# Side-chain preferences of a minibinder for a DUF4304 domain-containing protein

The starting design was an 87-residue helical minibinder for which modelling found no reliable position on its target, a DUF4304 domain-containing protein from Flammeovirgaceae. Every structure and binding outcome described here was computed, and none was measured.

Target sequence: MSKRLPIMNSPELESLLYQKLYDFFLQHGFEMMAGKKQFRKTYADGFQNVIFSISQYEEEFFIDMNIGIRFSLVEDIAQQFLDNHKEYHQDSNTLIISIGKFTRNKYFRYKIMDLEDLNFTVEEIQFFLHNEGFSFLNKTSNLKTLDLLLNKYPKKSCKYLYNQSHRCFKGIIVAKLRNNPKFLELVKIYKSQLTVSGAPKPIFGKFERLAGFLATYSVN

Starting design: DERKLEKLKRRVESIVMRFSGQLSKSQQPILARFLQALENAANMEEVYAAVQKFVDELEKSDSDSSSSSRSYMASMLEFLLSWFRRR

Here is the predicted structure of the unmutated complex.
Amino acid sequence: MSKRLPIMNSPELESLLYQKLYDFFLQHGFEMMAGKKQFRKTYADGFQNVIFSISQYEEEFFIDMNIGIRFSLVEDIAQQFLDNHKEYHQDSNTLIISIGKFTRNKYFRYKIMDLEDLNFTVEEIQFFLHNEGFSFLNKTSNLKTLDLLLNKYPKKSCKYLYNQSHRCFKGIIVAKLRNNPKFLELVKIYKSQLTVSGAPKPIFGKFERLAGFLATYSVN
Amino acid sequence: DERKLEKLKRRVESIVMRFSGQLSKSQQPILARFLQALENAANMEEVYAAVQKFVDELEKSDSDSSSSSRSYMASMLEFLLSWFRRR
Repeated sequence: MSKRLPIMNSPELESLLYQKLYDFFLQHGFEMMAGKKQFRKTYADGFQNVIFSISQYEEEFFIDMNIGIRFSLVEDIAQQFLDNHKEYHQDSNTLIISIGKFTRNKYFRYKIMDLEDLNFTVEEIQFFLHNEGFSFLNKTSNLKTLDLLLNKYPKKSCKYLYNQSHRCFKGIIVAKLRNNPKFLELVKIYKSQLTVSGAPKPIFGKFERLAGFLATYSVN
Repeated sequence: DERKLEKLKRRVESIVMRFSGQLSKSQQPILARFLQALENAANMEEVYAAVQKFVDELEKSDSDSSSSSRSYMASMLEFLLSWFRRR
């Protein structure tokens, strides 16, 4: 048994990773989207996805895994106010979390130094997704759970989004779509949170316009 | 062989440290004893024994059943050990 370094660069590692995971994801209803560095399971209301990021430092490779969902109505409303690039809009996640944050070790990455490391990492990824990851994706693919995850502790940062300003926008959108009785309270809290977090000044104007839009929005 | 033992120790430590932030202050001595036993393990069977003792001690120290992340960690460790036994 020779422990070679057959992985010559990040694109080659990425290709091997996807190849080894392909049947597993297909069995669970996910399609490979190599050009977008993910596996995606599409529904009428949005999608679930698993995104891989690969980096290299010298002879070592690091794999980060993010899992997430899109609830398209939430994202479609948010896009009207957040100036997202049109070309990326259909790929935007509503919630996304790294494997590290999911397990409370935010710096965790899968470290790959040889093929045996990759083979074990593939098994570890499958084990995580089977026992924890897919259940989380299924449980969060609805407005009730989104409302809880975004809005239960509105004065604290949300680990299910990287951009905390976007959390404020999406939080009041979900609250309105859910007919959350605390909608107006959440608008007030999130306006204050945008100030505390140092959000750029134009963001306040966009948030106020969103709040005004939602005040007259008809859920039915 | 020695390489296989080192890989197993590295993988076990990596898994445990991933979840270490979820251990209570009273459970830190359990973690410390485990890491010492893992470092001192001379063969695969001593690693298996150290892992089993660690899991058992954590389960005895948990006063509620809400620690699903620790249950997942235990299951992942058993998966890892099974994988290495087949190799």

All mutations were made in the binder. Each mutant was built from and compared with the template, the best design up to that point.

## Helices 1 and 4

The first mutant combined Arg3Trp + Ile15Glu + Gln22Asp + Phe79Trp, with Phe79 in helix 4 and the rest in helix 1. None of the original residues had a defined partner. Predicted recognition of the target was poorer than in the template. The binder still lacked a settled position, so contacts offered no explanation.

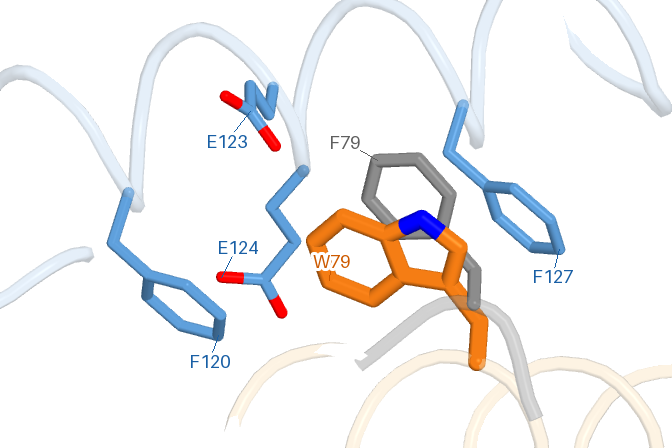
Phe79Trp near target Phe120, Glu123, Glu124 and Phe127, with the old side chain gray, the new one orange and target residues blue. Only one of the repeated predictions is pictured each time, with dashes for its possible hydrogen bonds; the text counts only contacts that most of the models share.

Tyr72Phe + Phe79Ile altered two aromatic residues of helix 4, neither with known contacts. This sequence was predicted to bind more loosely. It had lost a hydroxyl and a ring, but without a dependable complex neither loss could be blamed.

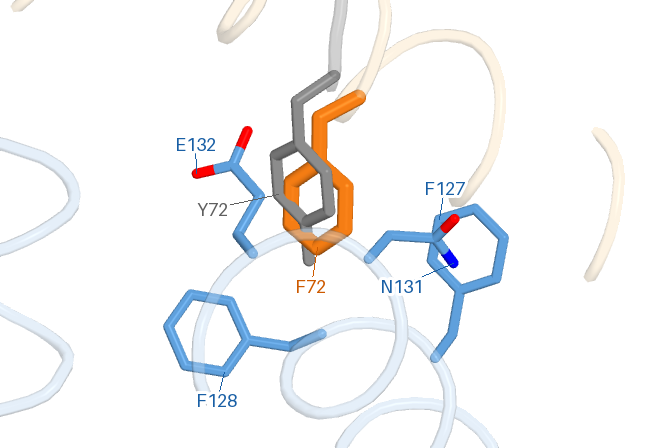
Tyr72Phe with target Phe127, Phe128, Asn131 and Glu132.

Lys7Asn + Leu80Phe removed a charge from helix 1 and enlarged a side chain in helix 4, again at positions with no assigned partners. With these in place, the binder was expected to underperform the template. Its placement remained uncertain and the cause unresolved.

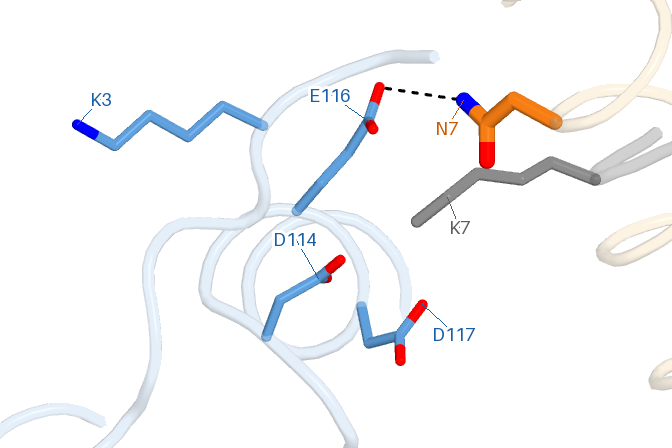
Lys7Asn with target Lys3, Asp114, Glu116 and Asp117.

Tyr72Thr exchanged the still unplaced ring in helix 4 for a short, branched side chain. When it was introduced, predicted binding declined. No contacts could be assigned, although a hydroxyl on a small residue seemed no substitute for tyrosine.

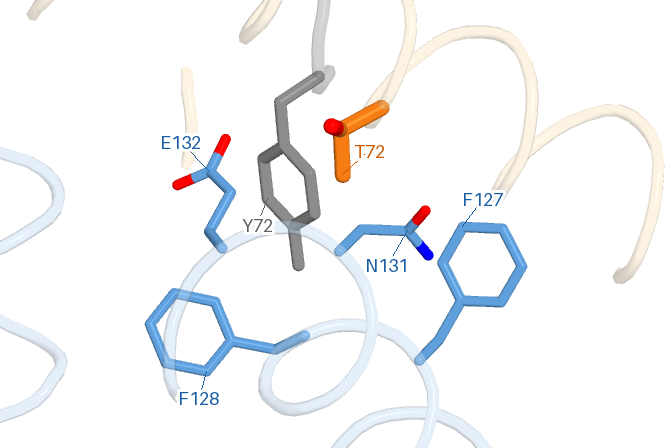
Tyr72Thr with target Phe127, Phe128, Asn131 and Glu132.

## The face of helix 4 and its neighbours

Met76Leu replaced a flexible helix 4 residue that had no defined partner. In this variant, predicted recognition improved, and it became the template. The binder now took up a definite position, with Leu76 against target Glu124 and Phe127. Leucine is branched and less flexible than methionine, and probably fitted more snugly between the phenyl ring and the glutamate's aliphatic stem.

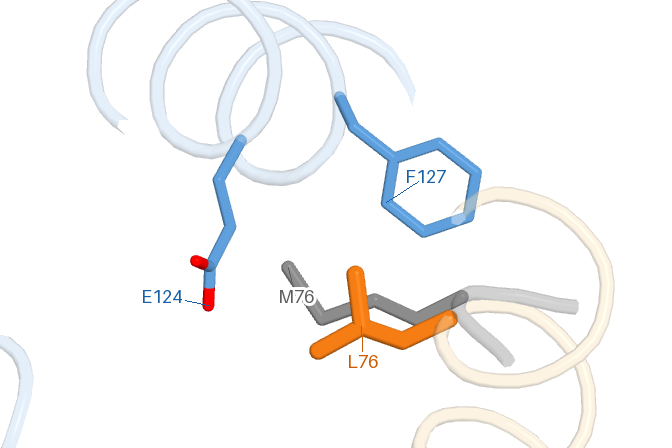
Met76Leu with target Glu124 and Phe127.

Phe79His + Trp83His changed two rings further along helix 4. Phe79 had rested on target Glu123 and Phe127, and Trp83 on target Phe120 and Glu123. The sequence was predicted to bind more loosely. His83 kept its neighbours and added a hydrogen bond to target Glu123, but His79 retained only target Phe127, and Leu76 lost target Glu124. The smaller, more polar rings probably covered this surface less well.

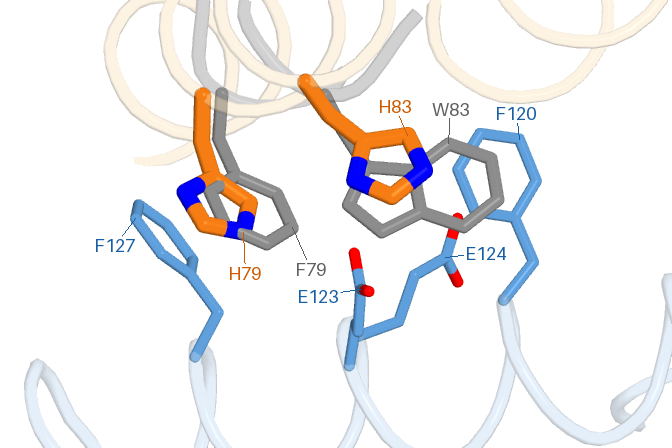
Phe79His + Trp83His with target Phe120, Glu123, Glu124 and Phe127.

Ser75Arg lengthened a helix 4 residue that had touched target Phe127. With Arg75 in place, the binder was predicted to outbind the template, and the mutation was kept. The arginine gave up that contact and formed a salt bridge with target Glu132, suggesting that reach and positive charge suited this acidic edge of the site.

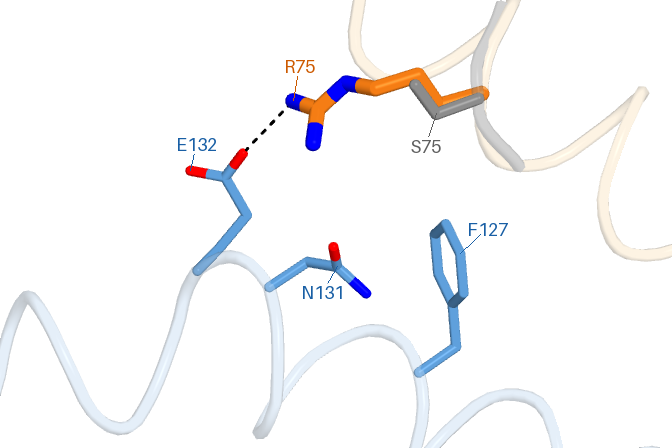
Ser75Arg with target Phe127, Asn131 and Glu132.

Arg18Thr + Phe19Asn + Arg75Phe + Trp83Tyr involved both helices. In helix 1, Arg18 had lain against target Asn105 and Phe108, made a backbone hydrogen bond to that asparagine and paired with target Glu124, while Phe19 had touched target Thr103. Arg75 had paired with target Glu132, and Trp83 had covered target Phe120 and Glu123. When these mutations were introduced, predicted binding declined steeply, and the binder could no longer be placed reliably. Removing both arginines' salt bridges was a plausible cause, though no mutation was isolated.

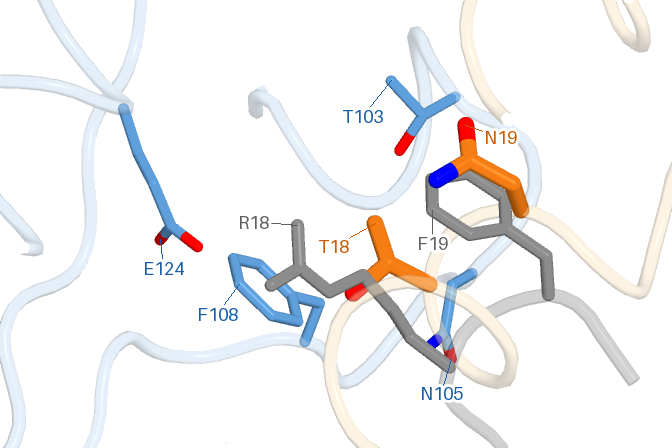
Arg18Thr + Phe19Asn with target Thr103, Asn105, Phe108 and Glu124.

Glu6Arg reversed a charge in helix 1, at a residue with no lasting target contact. Predicted recognition was about equal to that of the template, which was retained. Arg6 found no regular partner either, presumably because it lay outside the interface.

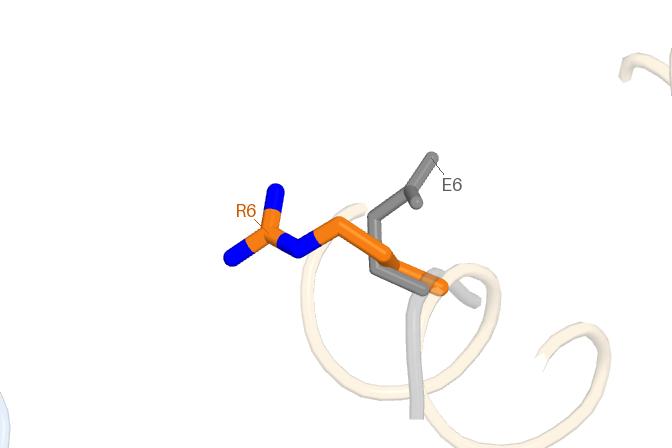
Glu6Arg, with no target residue near enough to be drawn.

Leu80Asn made polar a helix 4 residue that had leaned on target Phe120. The sequence was predicted to bind far more loosely, and no well-defined complex remained. An amide beside the phenyl ring would probably shed water without gaining hydrogen bonds, while giving up leucine's hydrophobic contact.

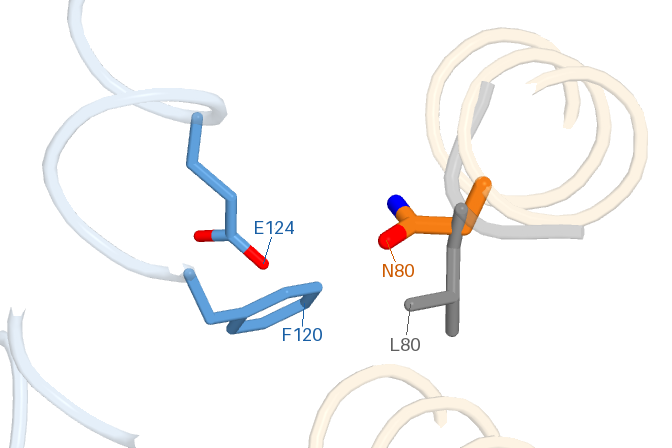
Leu80Asn with target Phe120 and Glu124.

Leu76Arg put a positive charge where leucine had met target Glu124 and Phe127. With it in place, the binder was expected to underperform the template by a wide margin, and its position became indeterminate. Despite the nearby glutamate, this spot seemed to need a compact hydrocarbon, since both longer residues, arginine and methionine, fared worse than leucine.

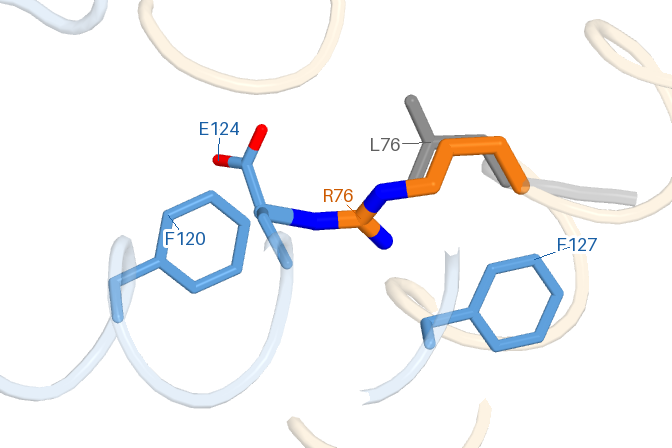
Leu76Arg with target Phe120, Glu124 and Phe127.

## Helix 1 and the margins of the interface

The next mutant carried Arg3Phe + Glu6Arg + Met73His + Trp83Tyr. Arg3 had only grazed target Met1 and Ser2, Glu6 and Met73 had no regular partners, and Trp83 had covered target Phe120 and Glu123. When these mutations were introduced, predicted binding improved, and all four were carried forward.

Phe3 brushed target Glu116, Arg6 stayed free, and Tyr83 kept the tryptophan's partners. In helix 4, His73 reached target Thr103, while Ser69 gained a hydrogen bond to that threonine's backbone and a contact with target Arg104. Binder Lys7 lost target Glu116, and Arg18 no longer lay against target Asn105, though their hydrogen bond persisted. A closer fit around target Thr103 may have helped, but no single mutation could be credited.

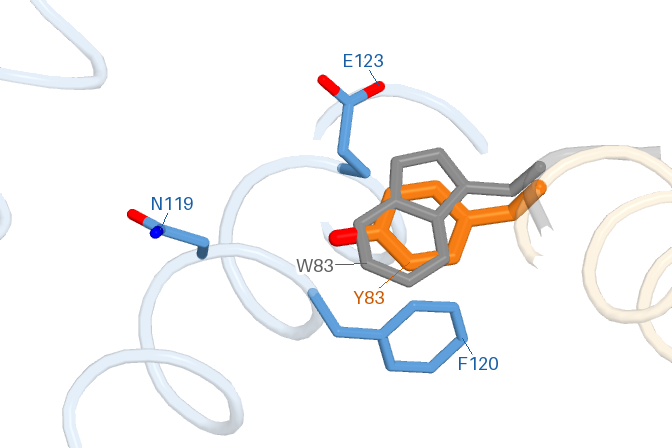
Trp83Tyr with target Asn119, Phe120 and Glu123.

Arg11His + Ser26Glu changed helices 1 and 2. Arg11 had touched target Phe120, paired with target Asp117 and hydrogen-bonded to the backbone of target Glu116, whereas Ser26 had no persistent partner. Predicted recognition improved, and this variant became the template. His11 kept only the contact with target Phe120, and Glu26 made none. A ring may have suited the phenylalanine, but the contacts did not explain the gain.

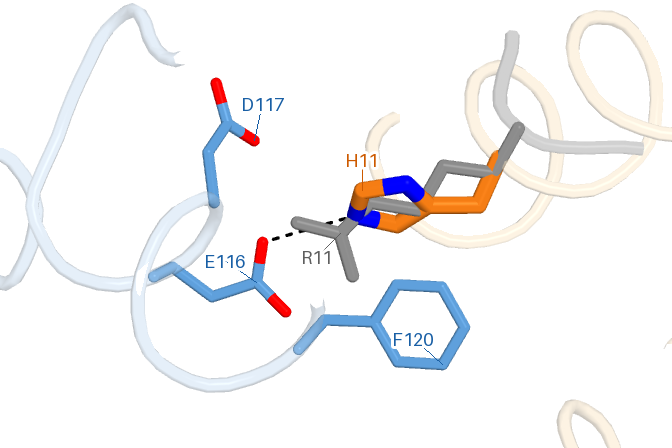
Arg11His with target Glu116, Asp117 and Phe120.

Asp56Ala removed a charge from helix 3, at a residue that did not engage the target. The sequence was predicted to bind with roughly unchanged tightness and was not adopted. Ala56 also stayed clear, and a new salt bridge between binder Arg87 and target Glu116 brought no evident benefit.

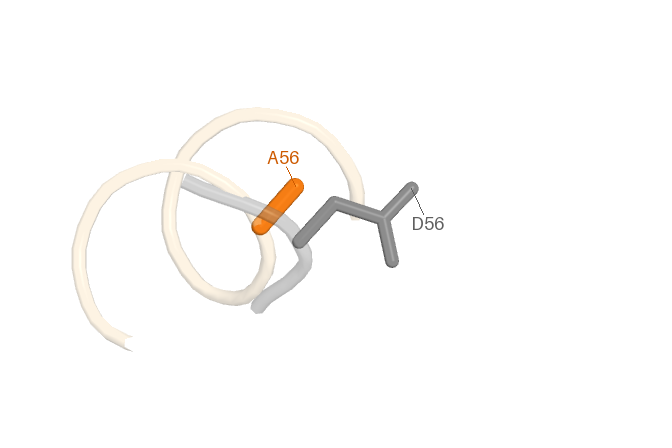
Asp56Ala, with no target residue near enough to be drawn.

Arg6Gln + Arg10His + Arg18Leu + Phe84Ile replaced three arginines in helix 1 and a ring in helix 4. Arg6 and Phe84 had no regular partners. Arg10 had touched target Met113 and paired with target Asp117, while Arg18 had engaged target Asn105, Phe108 and Glu124. With these in place, the binder was predicted to fall far short of the template.

Gln6 and Ile84 remained unengaged, and His10 touched target Lys111 instead. Leu18 lay against target Ile99, Thr103, Phe108 and Glu124, with a backbone hydrogen bond to the threonine. Binder His11 gained target Glu116 and Asp117, and Ser14 gained target Phe120. However, the salt bridges of Arg10 and Arg18 were gone, Ser69 lost its hydrogen bond to target Thr103, and Tyr72 left target Thr103 and Phe127. The new contacts apparently could not offset the lost charge pairs and the disturbance of helix 4.

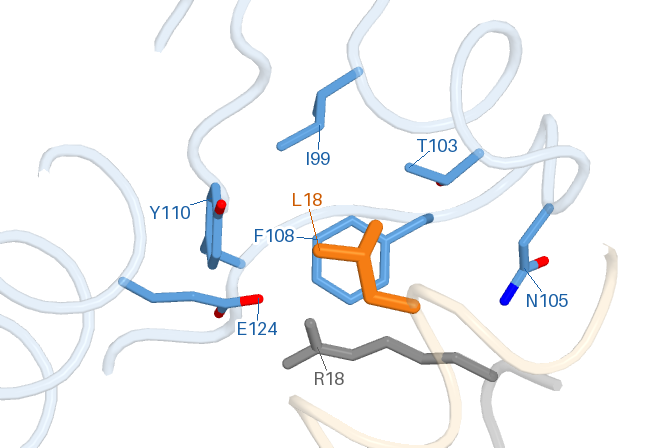
Arg18Leu with target Ile99, Thr103, Asn105, Phe108, Tyr110 and Glu124.

## Helix 4 and the surrounding scaffold

Arg70Val shortened a residue near the start of helix 4 that had no lasting target contact. When it was introduced, predicted binding improved, and the mutant became the template. Val70 made no steady contact either, but binder Gln22 gained a hydrogen bond to the backbone of target Arg104. The effect was probably indirect, perhaps a small shift in how the helices sat.

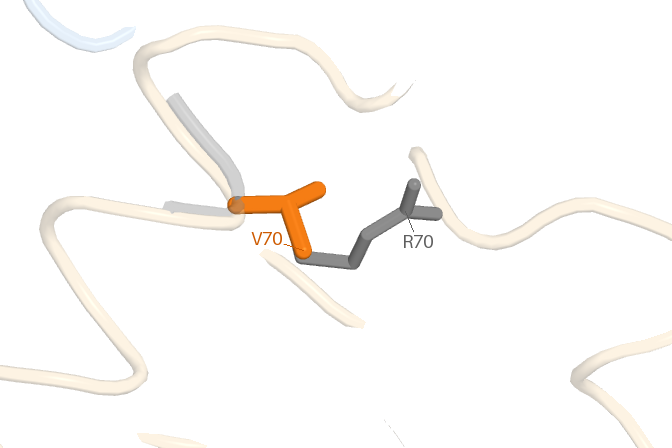
Arg70Val, with no target residue near enough to be drawn.

His11Ala + Leu76Met + Leu80Ile + Tyr83Phe altered the centre of the interface. His11, Leu80 and Tyr83 had all touched target Phe120, Tyr83 also meeting target Glu123, and Leu76 had sat against target Glu124 and Phe127. Predicted recognition was far poorer than in the template, with no trustworthy placement. The return to methionine, earlier inferior to leucine, probably contributed, although every listed partner of target Phe120 had also changed.

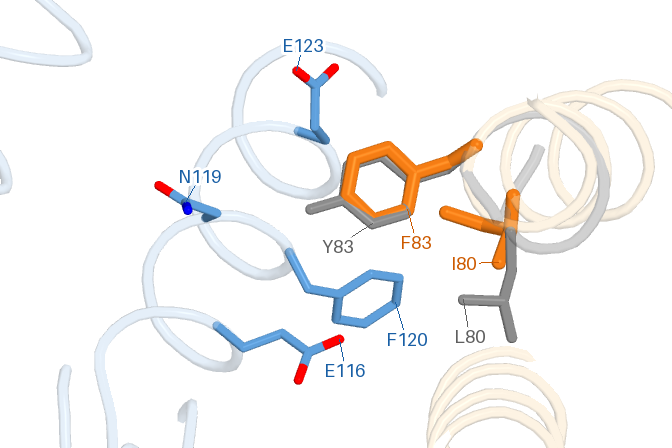
Leu80Ile + Tyr83Phe with target Glu116, Asn119, Phe120 and Glu123.

Glu45Ala + Ser71Ala trimmed residues in helices 3 and 4, neither with a steady partner. The sequence was predicted to bind about as tightly as the template, which was retained. Neither alanine engaged the target, consistent with positions outside the binding face.

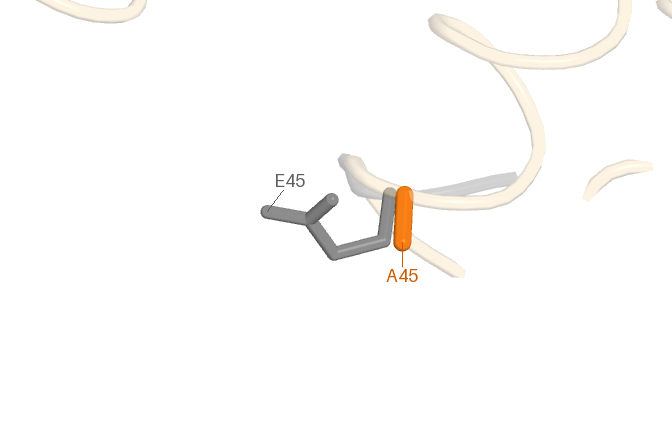
Glu45Ala, with no target residue near enough to be drawn.

## The interface as a whole

The best design carried Arg3Phe + Glu6Arg + Arg11His + Ser26Glu + Arg70Val + Met73His + Ser75Arg + Leu76Met's reverse, Met76Leu + Trp83Tyr. It was predicted to bind far better than the starting design, through a confidently modelled interface.

Final design: DEFKLRKLKRHVESIVMRFSGQLSKEQQPILARFLQALENAANMEEVYAAVQKFVDELEKSDSDSSSSSVSYHARLLEFLLSYFRRR

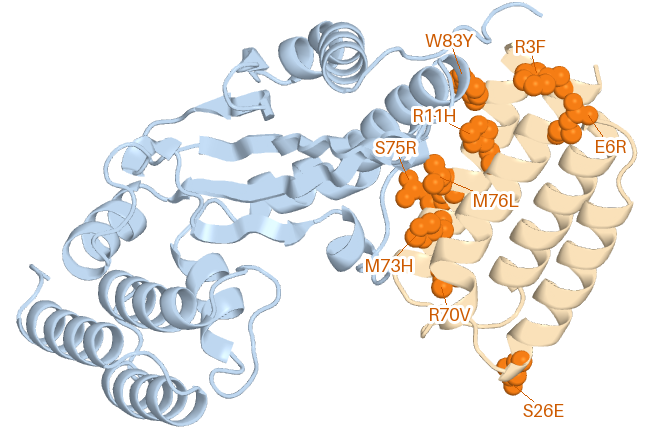
The final complex, with the target pale blue, the binder pale orange and side chains that differ from the start as orange spheres.

The predictions favored a hydrophobic strip on helix 4 laid along target Phe120, Phe127 and Phe128. Leucine was preferred at binder positions 76 and 80, flanked by the large rings of Tyr72, Phe79 and Tyr83, with His11 also meeting target Phe120.

Around this core, they favored long, positive side chains facing target acids: Lys7 with Asp114 and Asp117, Arg10 with Asp117, Arg18 with Glu124, and Arg75 with Glu132. Only Arg75 was tested alone, and Arg11 proved replaceable. At the other margin, binder Gln22, Ser67 and Ser69 supplied hydrogen bonds to target Thr103 or Arg104, with His73 resting on the threonine.

The models argued against arginine or methionine at binder position 76, asparagine at 80 and threonine at 72. Less directly, they disfavored paired histidines at 79 and 83, and combinations that removed Arg18 together with another salt-bridging arginine.